Student: The target is a DUF6261 family protein from Abyssalbus ytuae.

Target sequence: MEIISIPQLRLGQLQTLTEQTLELTKPVEQIATYVAAVEAAFEPFRSGMLKEFTVSDKRALDNIRDKYLSSLFMGIKIEKNYPQEDTVLQEIVGKLRQVARKYSADINRLPYDEETAAIDNLLAELETVDMQGMPHLVRWVDKIKVANENFKAASKEYLESTVKYSATQSASAAAPALVAALEELYTMFFAYTKVAADETLVTVYRELAELVDAYR

Starting binder: MKKLKEVQREARELSKENLSPEEALDAVERMVKKYRKDPNSRGFRKALISLIAKFIDSFVEKRKKKQ

Predicted starting complex, target first:
């Protein structure tokens, strides 16, 4: 049995590890002072994580936009190869390919705001094409429209959140104090298990050690 | 590292004393807190934890021999 050492963690892992540590150690009265110190250091860290959450949310919504864009372009490519005998539909596919070529290069590699504008322009050009004969492509256009609006909404919320939390310490800035408090808790818990020789303490400490090992 | 040698010296001096369980726990707490305020690399923190573990083990072995 050794003193628990904290591995290098991403901020989300540090948040989860802290929550799990507090849950396991709350009932242990001998170390209550150190549990309280972790709680105190966790408060500014948690506030900083909320401020940063909107950035992560935007990234997830952008990934959805990219997925739907790629699906539309792939569908148009498939239609290019389909042996279509209807000359009206052949002409529509030709128009769709011309529009797609303008945007398909690296649209999903653009900075978020440039991608949003490029998608708006793509959707405006697609409206000039009568796609009634291609419901299998229209469904992707509809998905792209919704996904782009969802991203715009998240960008608005991010801007509003930035103003609201402008004085809030970042999670990265709060993390060192939280890590230090966790190290003190783990060290003192080990010390108490050795000095008191209480099997209840040893059992909880071992569970905590296994919990931390899961992050290695 | 200058700070690590200071901790080693302090732990060695404390190991020579006949500490009560409460005094041993207070010593561990002081060692952890004393070096928390300084800039610390991951390597330094791991070395500090190892030194504290040795101190605790030495304390426990000393008490067994007294019994």
């Amino acid at each position: 049995m050794e003193i628990i050492s904290i591995p290098q963690l991403r901020l989300g892992q540090l948040q989860t590890l802290t929550e799990q540590t507090l849950e396991l150690t709350k009932p242990v009265e001998q170390i209550a002072t150190y549990v309280a110190a972790v709680e105190a250091a966790f408060e500014p860290f948690r506030s900083g994580m909320l401020k940063e959450f909107t950035v992560s949310d935007k990234r997830a919504l952008d990934n959805i936009r990219d997925k739907y864009l790629s699906s539309l372009f792939m569908g148009i490519k498939i239609e290019k190869n389909y042996p279509q005998e209807d000359t009206v539909l052949q002409e529509i596919v030709g128009k769709l390919r011309q529009v797609a070529r303008k945007y398909s290069a690296d649209i999903n590699r653009l900075p978020y705001d440039e991608e949003t504008a490029a998608i708006d322009n793509l959707l405006a050009e697609l409206e000039t094409v009568d796609m009634q004969g291609m419901p299998h492509l229209v469904r992707w256009v509809d998905k792209i429209k919704v996904a782009n609006e969802n991203f715009k909404a998240a960008s608005k919320e991010y801007l509003e959140s930035t103003v609201k939390y402008s004085a809030t310490q970042s999670a990265s800035a709060a993390a060192p104090a939280l890590v230090a408090a966790l190290e003190e808790l783990y060290t003192m818990f080990f010390a108490y298990t050795k000095v008191a020789a209480d099997e209840t303490l040893v059992t909880v400490y071992r569970e905590l050690a296994e919990l931390v090992d899961a992050y290695r | 590292m200058k700070k690590l040698k200071e901790v080693q010296r302090e732990a060695r001096e404390l190991s020579k004393e006949n500490l009560s369980p409460e005094e041993a726990l207070d010593a561990v707490e002081r060692m952890v807190k004393k070096y928390r305020k300084d800039p610390n690399s991951r390597g330094f923190r791991k070395a500090l934890i190892s030194l504290i573990a040795k101190f605790i083990d030495s304390f426990v072995e000393k008490r067994k021999k007294k019994q």

Tutor: Every structure and outcome we discuss is computed, not measured.

Student: What happens to predicted affinity when the binder's isoleucine 49 goes to asparagine and isoleucine 56 to valine?

Tutor: It rises, making this mutant the running best. Asn49 still rests against the target's Ile3, and the shorter Val56 keeps target Phe190, Ala191 and Lys194. Binder Ala53 now reaches Phe190, while binder Arg36 trades its salt bridge with Glu184 for a hydrogen bond to Thr187 and contact with Glu183. Smaller side chains may let the helix settle closer, but neither mutation can be credited alone.

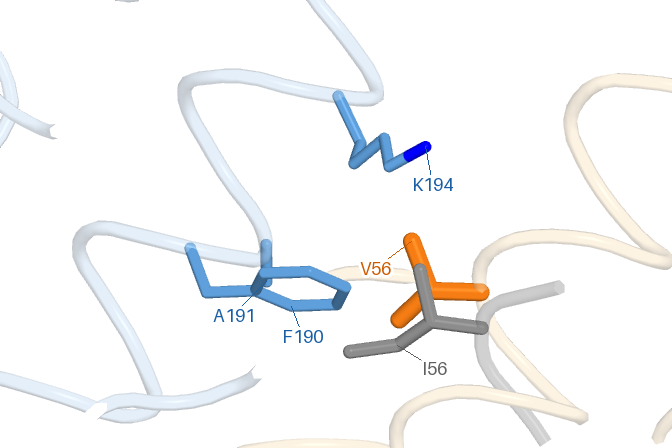
Isoleucine 56 to valine beside target Phe190, Ala191 and Lys194, with the old side chain gray, the new one orange and target residues blue. These views use one predicted model apiece and draw its polar contacts as dashes; the discussion ignores those that don't recur across predictions.

Student: Are valine 32 to asparagine and arginine 45 to lysine expected to increase affinity?

Tutor: Yes, an increase is expected, and both carry forward. Asn32 lies against target Glu184 and Thr187 as valine did, and an amide plausibly suits those polar neighbors better. Lys45 keeps the salt bridge to target Glu183 and also packs against it, though binder Lys33 and Arg36 lose some packing.

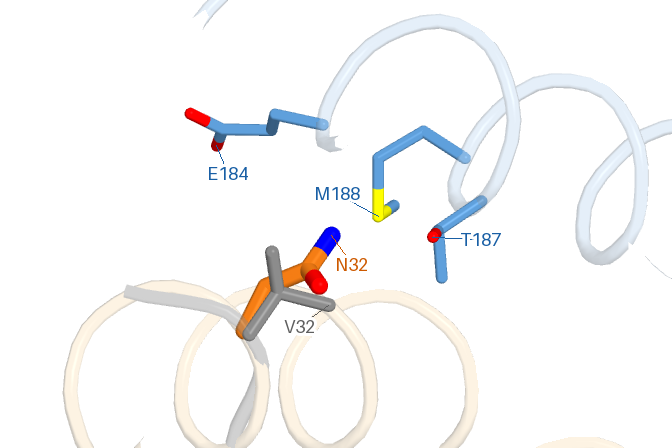
Valine 32 to asparagine, with target Glu184, Thr187 and Met188.

Student: Hypothetically, would glutamate 29 to arginine with alanine 53 to leucine make binding worse or better?

Tutor: Worse, by prediction, so the running best stands. Arg29 removes a like-charge pairing with target Glu184 but loses the hydrogen bond to Tyr34. Leu53 keeps target Phe190 and loses Ile3. Binder Arg36 also lets go of Thr187, and Val56 of Ala191, so the larger leucine may be propping the surfaces apart.

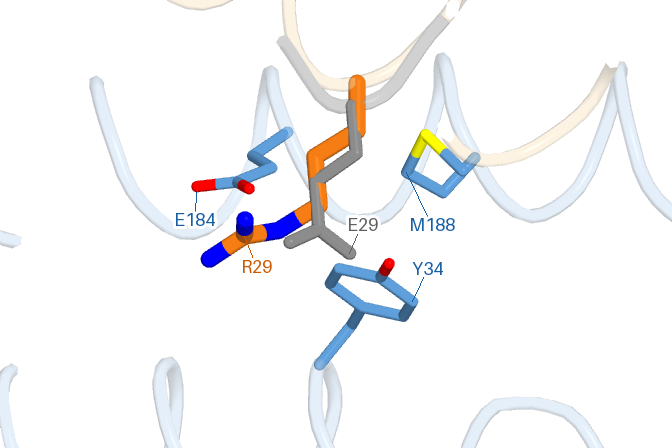
Glutamate 29 to arginine, with target Tyr34, Glu184 and Met188.

Student: Do glutamate 29 to isoleucine and arginine 36 to lysine make the binder stick better?

Tutor: No, modelled binding worsens, and both are dropped. Ile29 touches target Met188 but leaves Tyr34 altogether. Lys36 swaps the Thr187 hydrogen bond for a salt bridge to Glu184, while binder Lys33 and Lys45 lose their bridges. Binder Asn49 picks up Thr187, apparently without making up the loss.

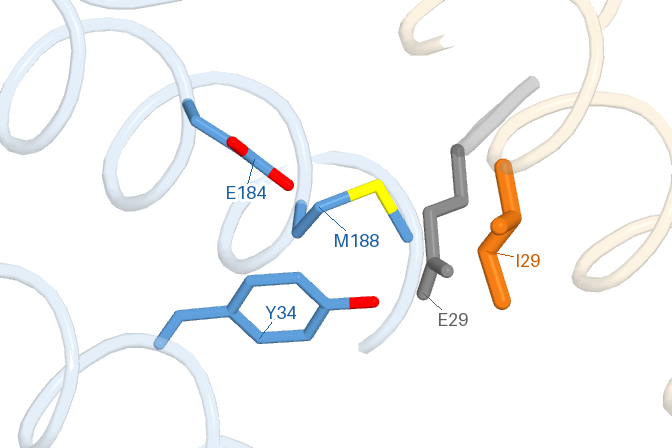
Glutamate 29 to isoleucine, with target Tyr34, Glu184 and Met188.

Student: What happens to affinity with glutamate 29 to aspartate and isoleucine 52 to phenylalanine?

Tutor: Computed affinity holds about steady, so neither is kept. Asp29 retains the bond to target Tyr34 and the packing on Met188, without crowding Glu184's charge. Phe52 only grazes target Ile3 and Thr187, where isoleucine packed, so its ring adds little.

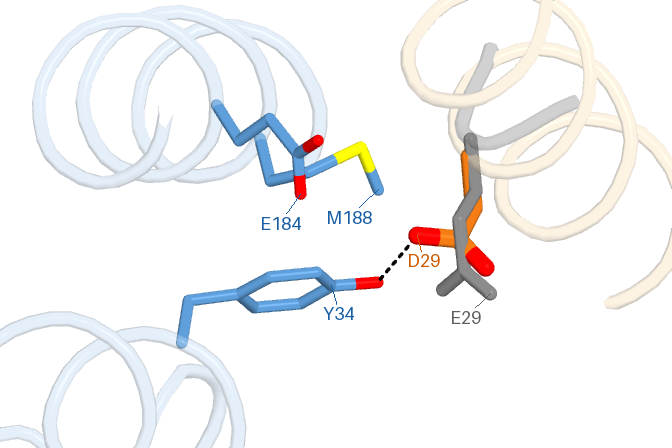
Glutamate 29 to aspartate, with target Tyr34, Glu184 and Met188.

Student: Should we expect higher affinity from leucine 25 to glutamate plus glutamate 29 to leucine?

Tutor: No, a large decrease is expected, and the running best stays. This mutant cannot be placed on the target with confidence, so its contacts are unknown. Leu25 normally covers target Ala191, Tyr192 and Val195, and a charge on that hydrophobic patch is probably costly. Leu29 also cannot hydrogen-bond to Tyr34, so blame may be shared.

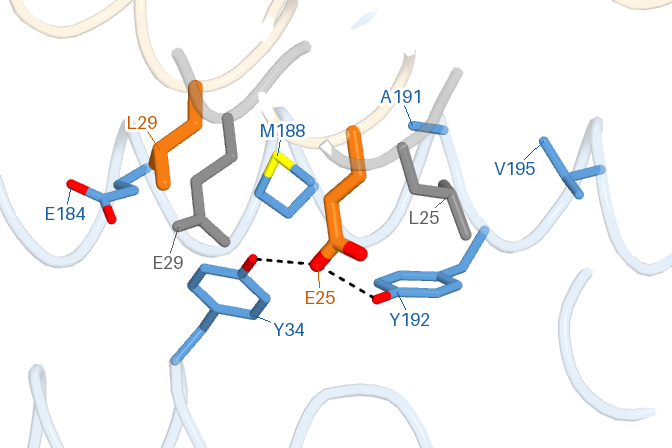
Leucine 25 to glutamate and glutamate 29 to leucine, with target Tyr34, Glu184, Met188, Ala191, Tyr192 and Val195.

Student: Would asparagine 49 to isoleucine with isoleucine 52 to phenylalanine be worse or better?

Tutor: Far worse in the prediction, and both are discarded. The binder shifts: Ile49 spreads from target Ile3 onto Thr187, Phe190 and Ala191, while Phe52 has no stable partner. Binder Val28 leaves Ala191, and Asn32 leaves Thr187. Phe52 was tolerated beside Asn49, which suggests that Ile49, or the pairing, favors a poorer arrangement despite the extra packing.

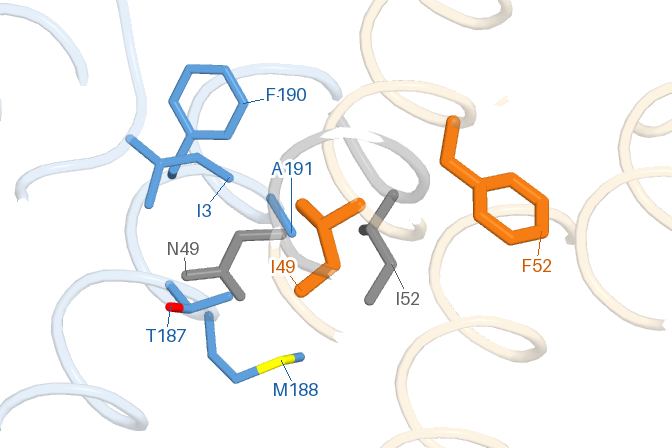
Asparagine 49 to isoleucine and isoleucine 52 to phenylalanine, the old binder laid onto the new pose, with target Ile3, Thr187, Met188, Phe190 and Ala191.

Student: Does the binder hold on better with glutamate 29 to glutamine and phenylalanine 59 to asparagine?

Tutor: No, predicted binding stays roughly where it was, as does the running best. Gln29 keeps the bond to target Tyr34 and the Met188 contact without carrying a charge. Asn59 loses the ring's contact with target Val195, and binder Lys33 loses its bridge to Glu184. Either these losses are minor or relieving the repulsion offsets them.

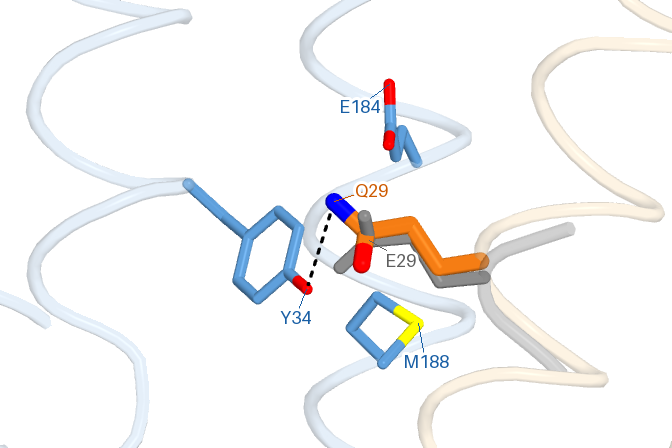
Glutamate 29 to glutamine, with target Tyr34, Glu184 and Met188.

Student: What do glutamate 29 to lysine and lysine 33 to serine do to affinity?

Tutor: It holds steady in the model, and neither carries forward. Lys29 lies along target Tyr34 and Met188 with no hydrogen bond, so that bond looks dispensable and cannot alone explain the earlier declines. Ser33 gives up the salt bridge and hardly reaches target Glu184. Moving the positive charge one helical turn may compensate.

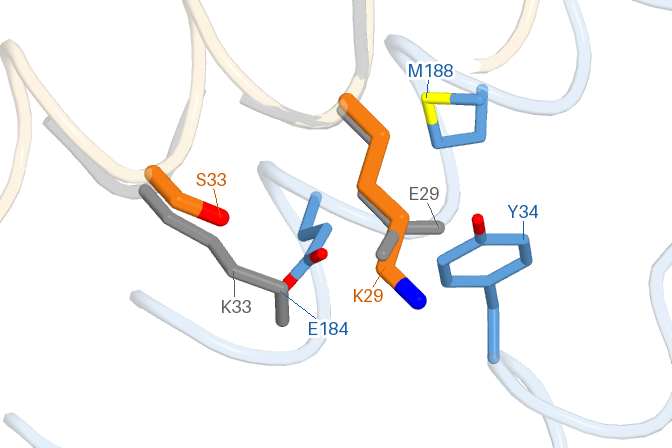
Glutamate 29 to lysine and lysine 33 to serine, with target Tyr34, Glu184 and Met188.

Student: Is an increase expected from proline 21 to methionine and valine 28 to tyrosine?

Tutor: No, a steep decrease is expected, so both are left behind. Met21 packs against target Val195, which proline only brushed, and Tyr28 keeps valine's partners, Met188 and Ala191. However, binder Arg36 and Ile52 both lose target Thr187. The bulky tyrosine may wedge the helices away, though replacing proline could also alter the start of its helix.

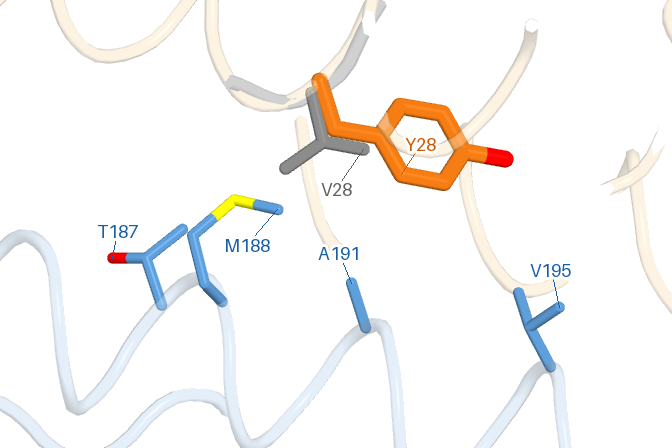
Valine 28 to tyrosine, with target Thr187, Met188, Ala191 and Val195.

Student: Hypothetically, is the binder worse or better with aspartate 38 to lysine and phenylalanine 59 to tryptophan?

Tutor: Neither, by prediction, and the running best is unchanged. Binder position 38 sits in a loop with no lasting target contact under either charge. Trp59 meets only target Val195, as phenylalanine did, so the larger ring finds no new partner.

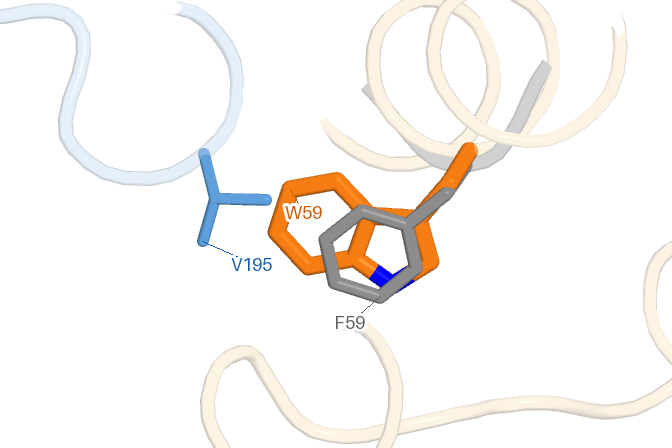
Phenylalanine 59 to tryptophan, with target Val195.

Student: Do lysine 45 to asparagine and aspartate 57 to glutamine tighten binding?

Tutor: No, computed binding is about the same, so neither stays. Asn45 loses the salt bridge to target Glu183, and Gln57 trades the one to Lys194 for packing on Phe190. Binder Leu25 and Val28 slip off Ala191, but Glu29 gains a hydrogen bond to Tyr192, and Asn32 one to Glu184. Those bonds may balance the losses.

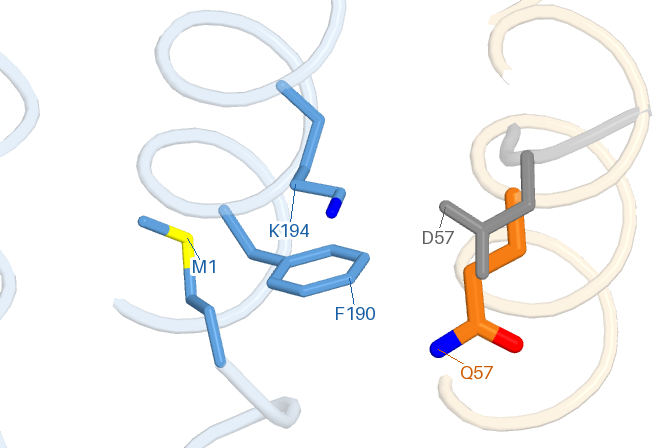
Aspartate 57 to glutamine, with target Met1, Phe190 and Lys194.

Student: What happens to affinity when lysine 33 becomes arginine and isoleucine 52 becomes leucine?

Tutor: Predicted affinity rises, and this mutant becomes the running best. Arg33 keeps the bridge to target Glu184 and adds packing with its broad guanidinium-tipped side chain. Leu52 only skims Ile3 and Thr187. Binder Arg36 moves from Thr187 to a salt bridge with Glu183, Asn49 bonds to target Ser5, and Glu29 no longer crowds Glu184. The gain plausibly comes from this polar network, though either mutation could set it up.

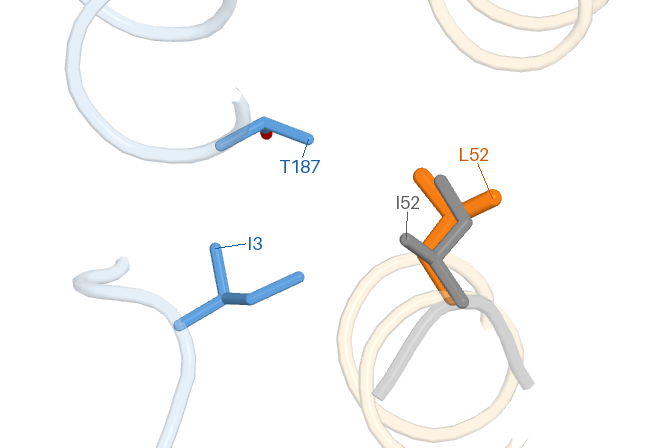
Isoleucine 52 to leucine, with target Ile3 and Thr187.

Student: Are valine 56 to isoleucine and phenylalanine 59 to tyrosine expected to raise affinity?

Tutor: No, little change is expected, and neither is adopted. Ile56 meets the same target residues as valine, Phe190, Ala191 and Lys194, while Tyr59 makes only slight contact with Val195. Restoring isoleucine at no evident cost suggests that valine was not essential to the first mutant's gain.

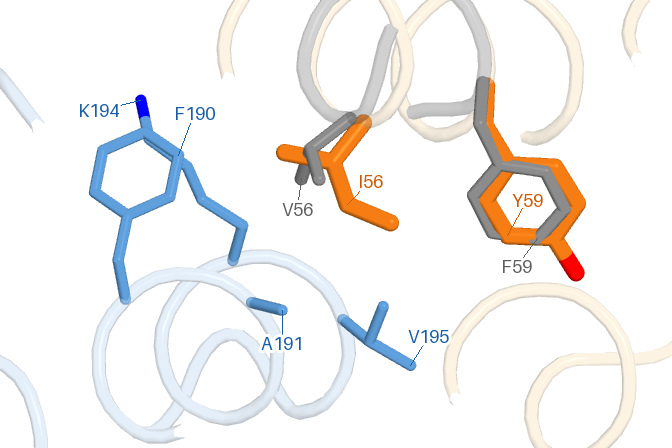
Valine 56 to isoleucine and phenylalanine 59 to tyrosine, with target Phe190, Ala191, Lys194 and Val195.

Student: Would leucine 25 to serine and aspartate 57 to serine make things worse or better?

Tutor: Much worse, as modelled, with no reliable placement on the target, so both are dropped. Serine is too small and polar to replace Leu25 across target Met188, Ala191, Tyr192 and Val195. Asp57's bridge to Lys194 also goes, but the Gln57 mutant tolerated that. Both mutants lacking Leu25 lose a confident fit, making it the likelier cause.

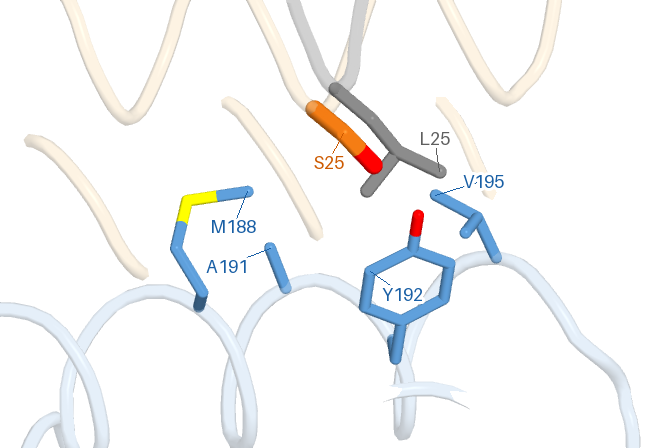
Leucine 25 to serine, with target Met188, Ala191, Tyr192 and Val195.

Student: Which design is best overall?

Tutor: The one carrying Asn32, Arg33, Lys45, Asn49, Leu52 and Val56. It is predicted to bind far better than the start, with a confidently modelled interface.

Its sequence: MKKLKEVQREARELSKENLSPEEALDAVERMNRKYRKDPNSRGFKKALNSLLAKFVDSFVEKRKKKQ

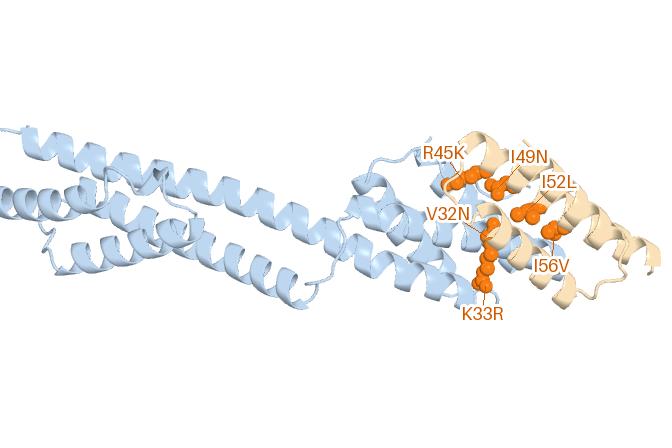
The whole final complex, with the target pale blue, the binder pale orange and side chains that differ from the start as orange spheres.

Student: What does this target want from a binder?

Tutor: The predictions favor hydrophobic side chains of modest size along the target helix from Met188 to Val195. Binder Leu25 appears central, supported by Val28, Ala53, valine or isoleucine at 56, and Val60. They favor positive charges at binder 33, 36 and 45 facing target Glu183 and Glu184, although single salt bridges seem replaceable, including Asp57's to Lys194. Asparagine is favored at binder 32, beside Thr187, and at 49, beside Ile3 and Ser5. Position 29 accepts several polar residues against target Tyr34 and Met188, and 59 is permissive.

The predictions argue against polar residues at 25, extra bulk at 28 or 53, hydrophobic residues at 29, and Ile49 combined with Phe52. Because the mutations came in pairs, these single-position lessons remain inferences.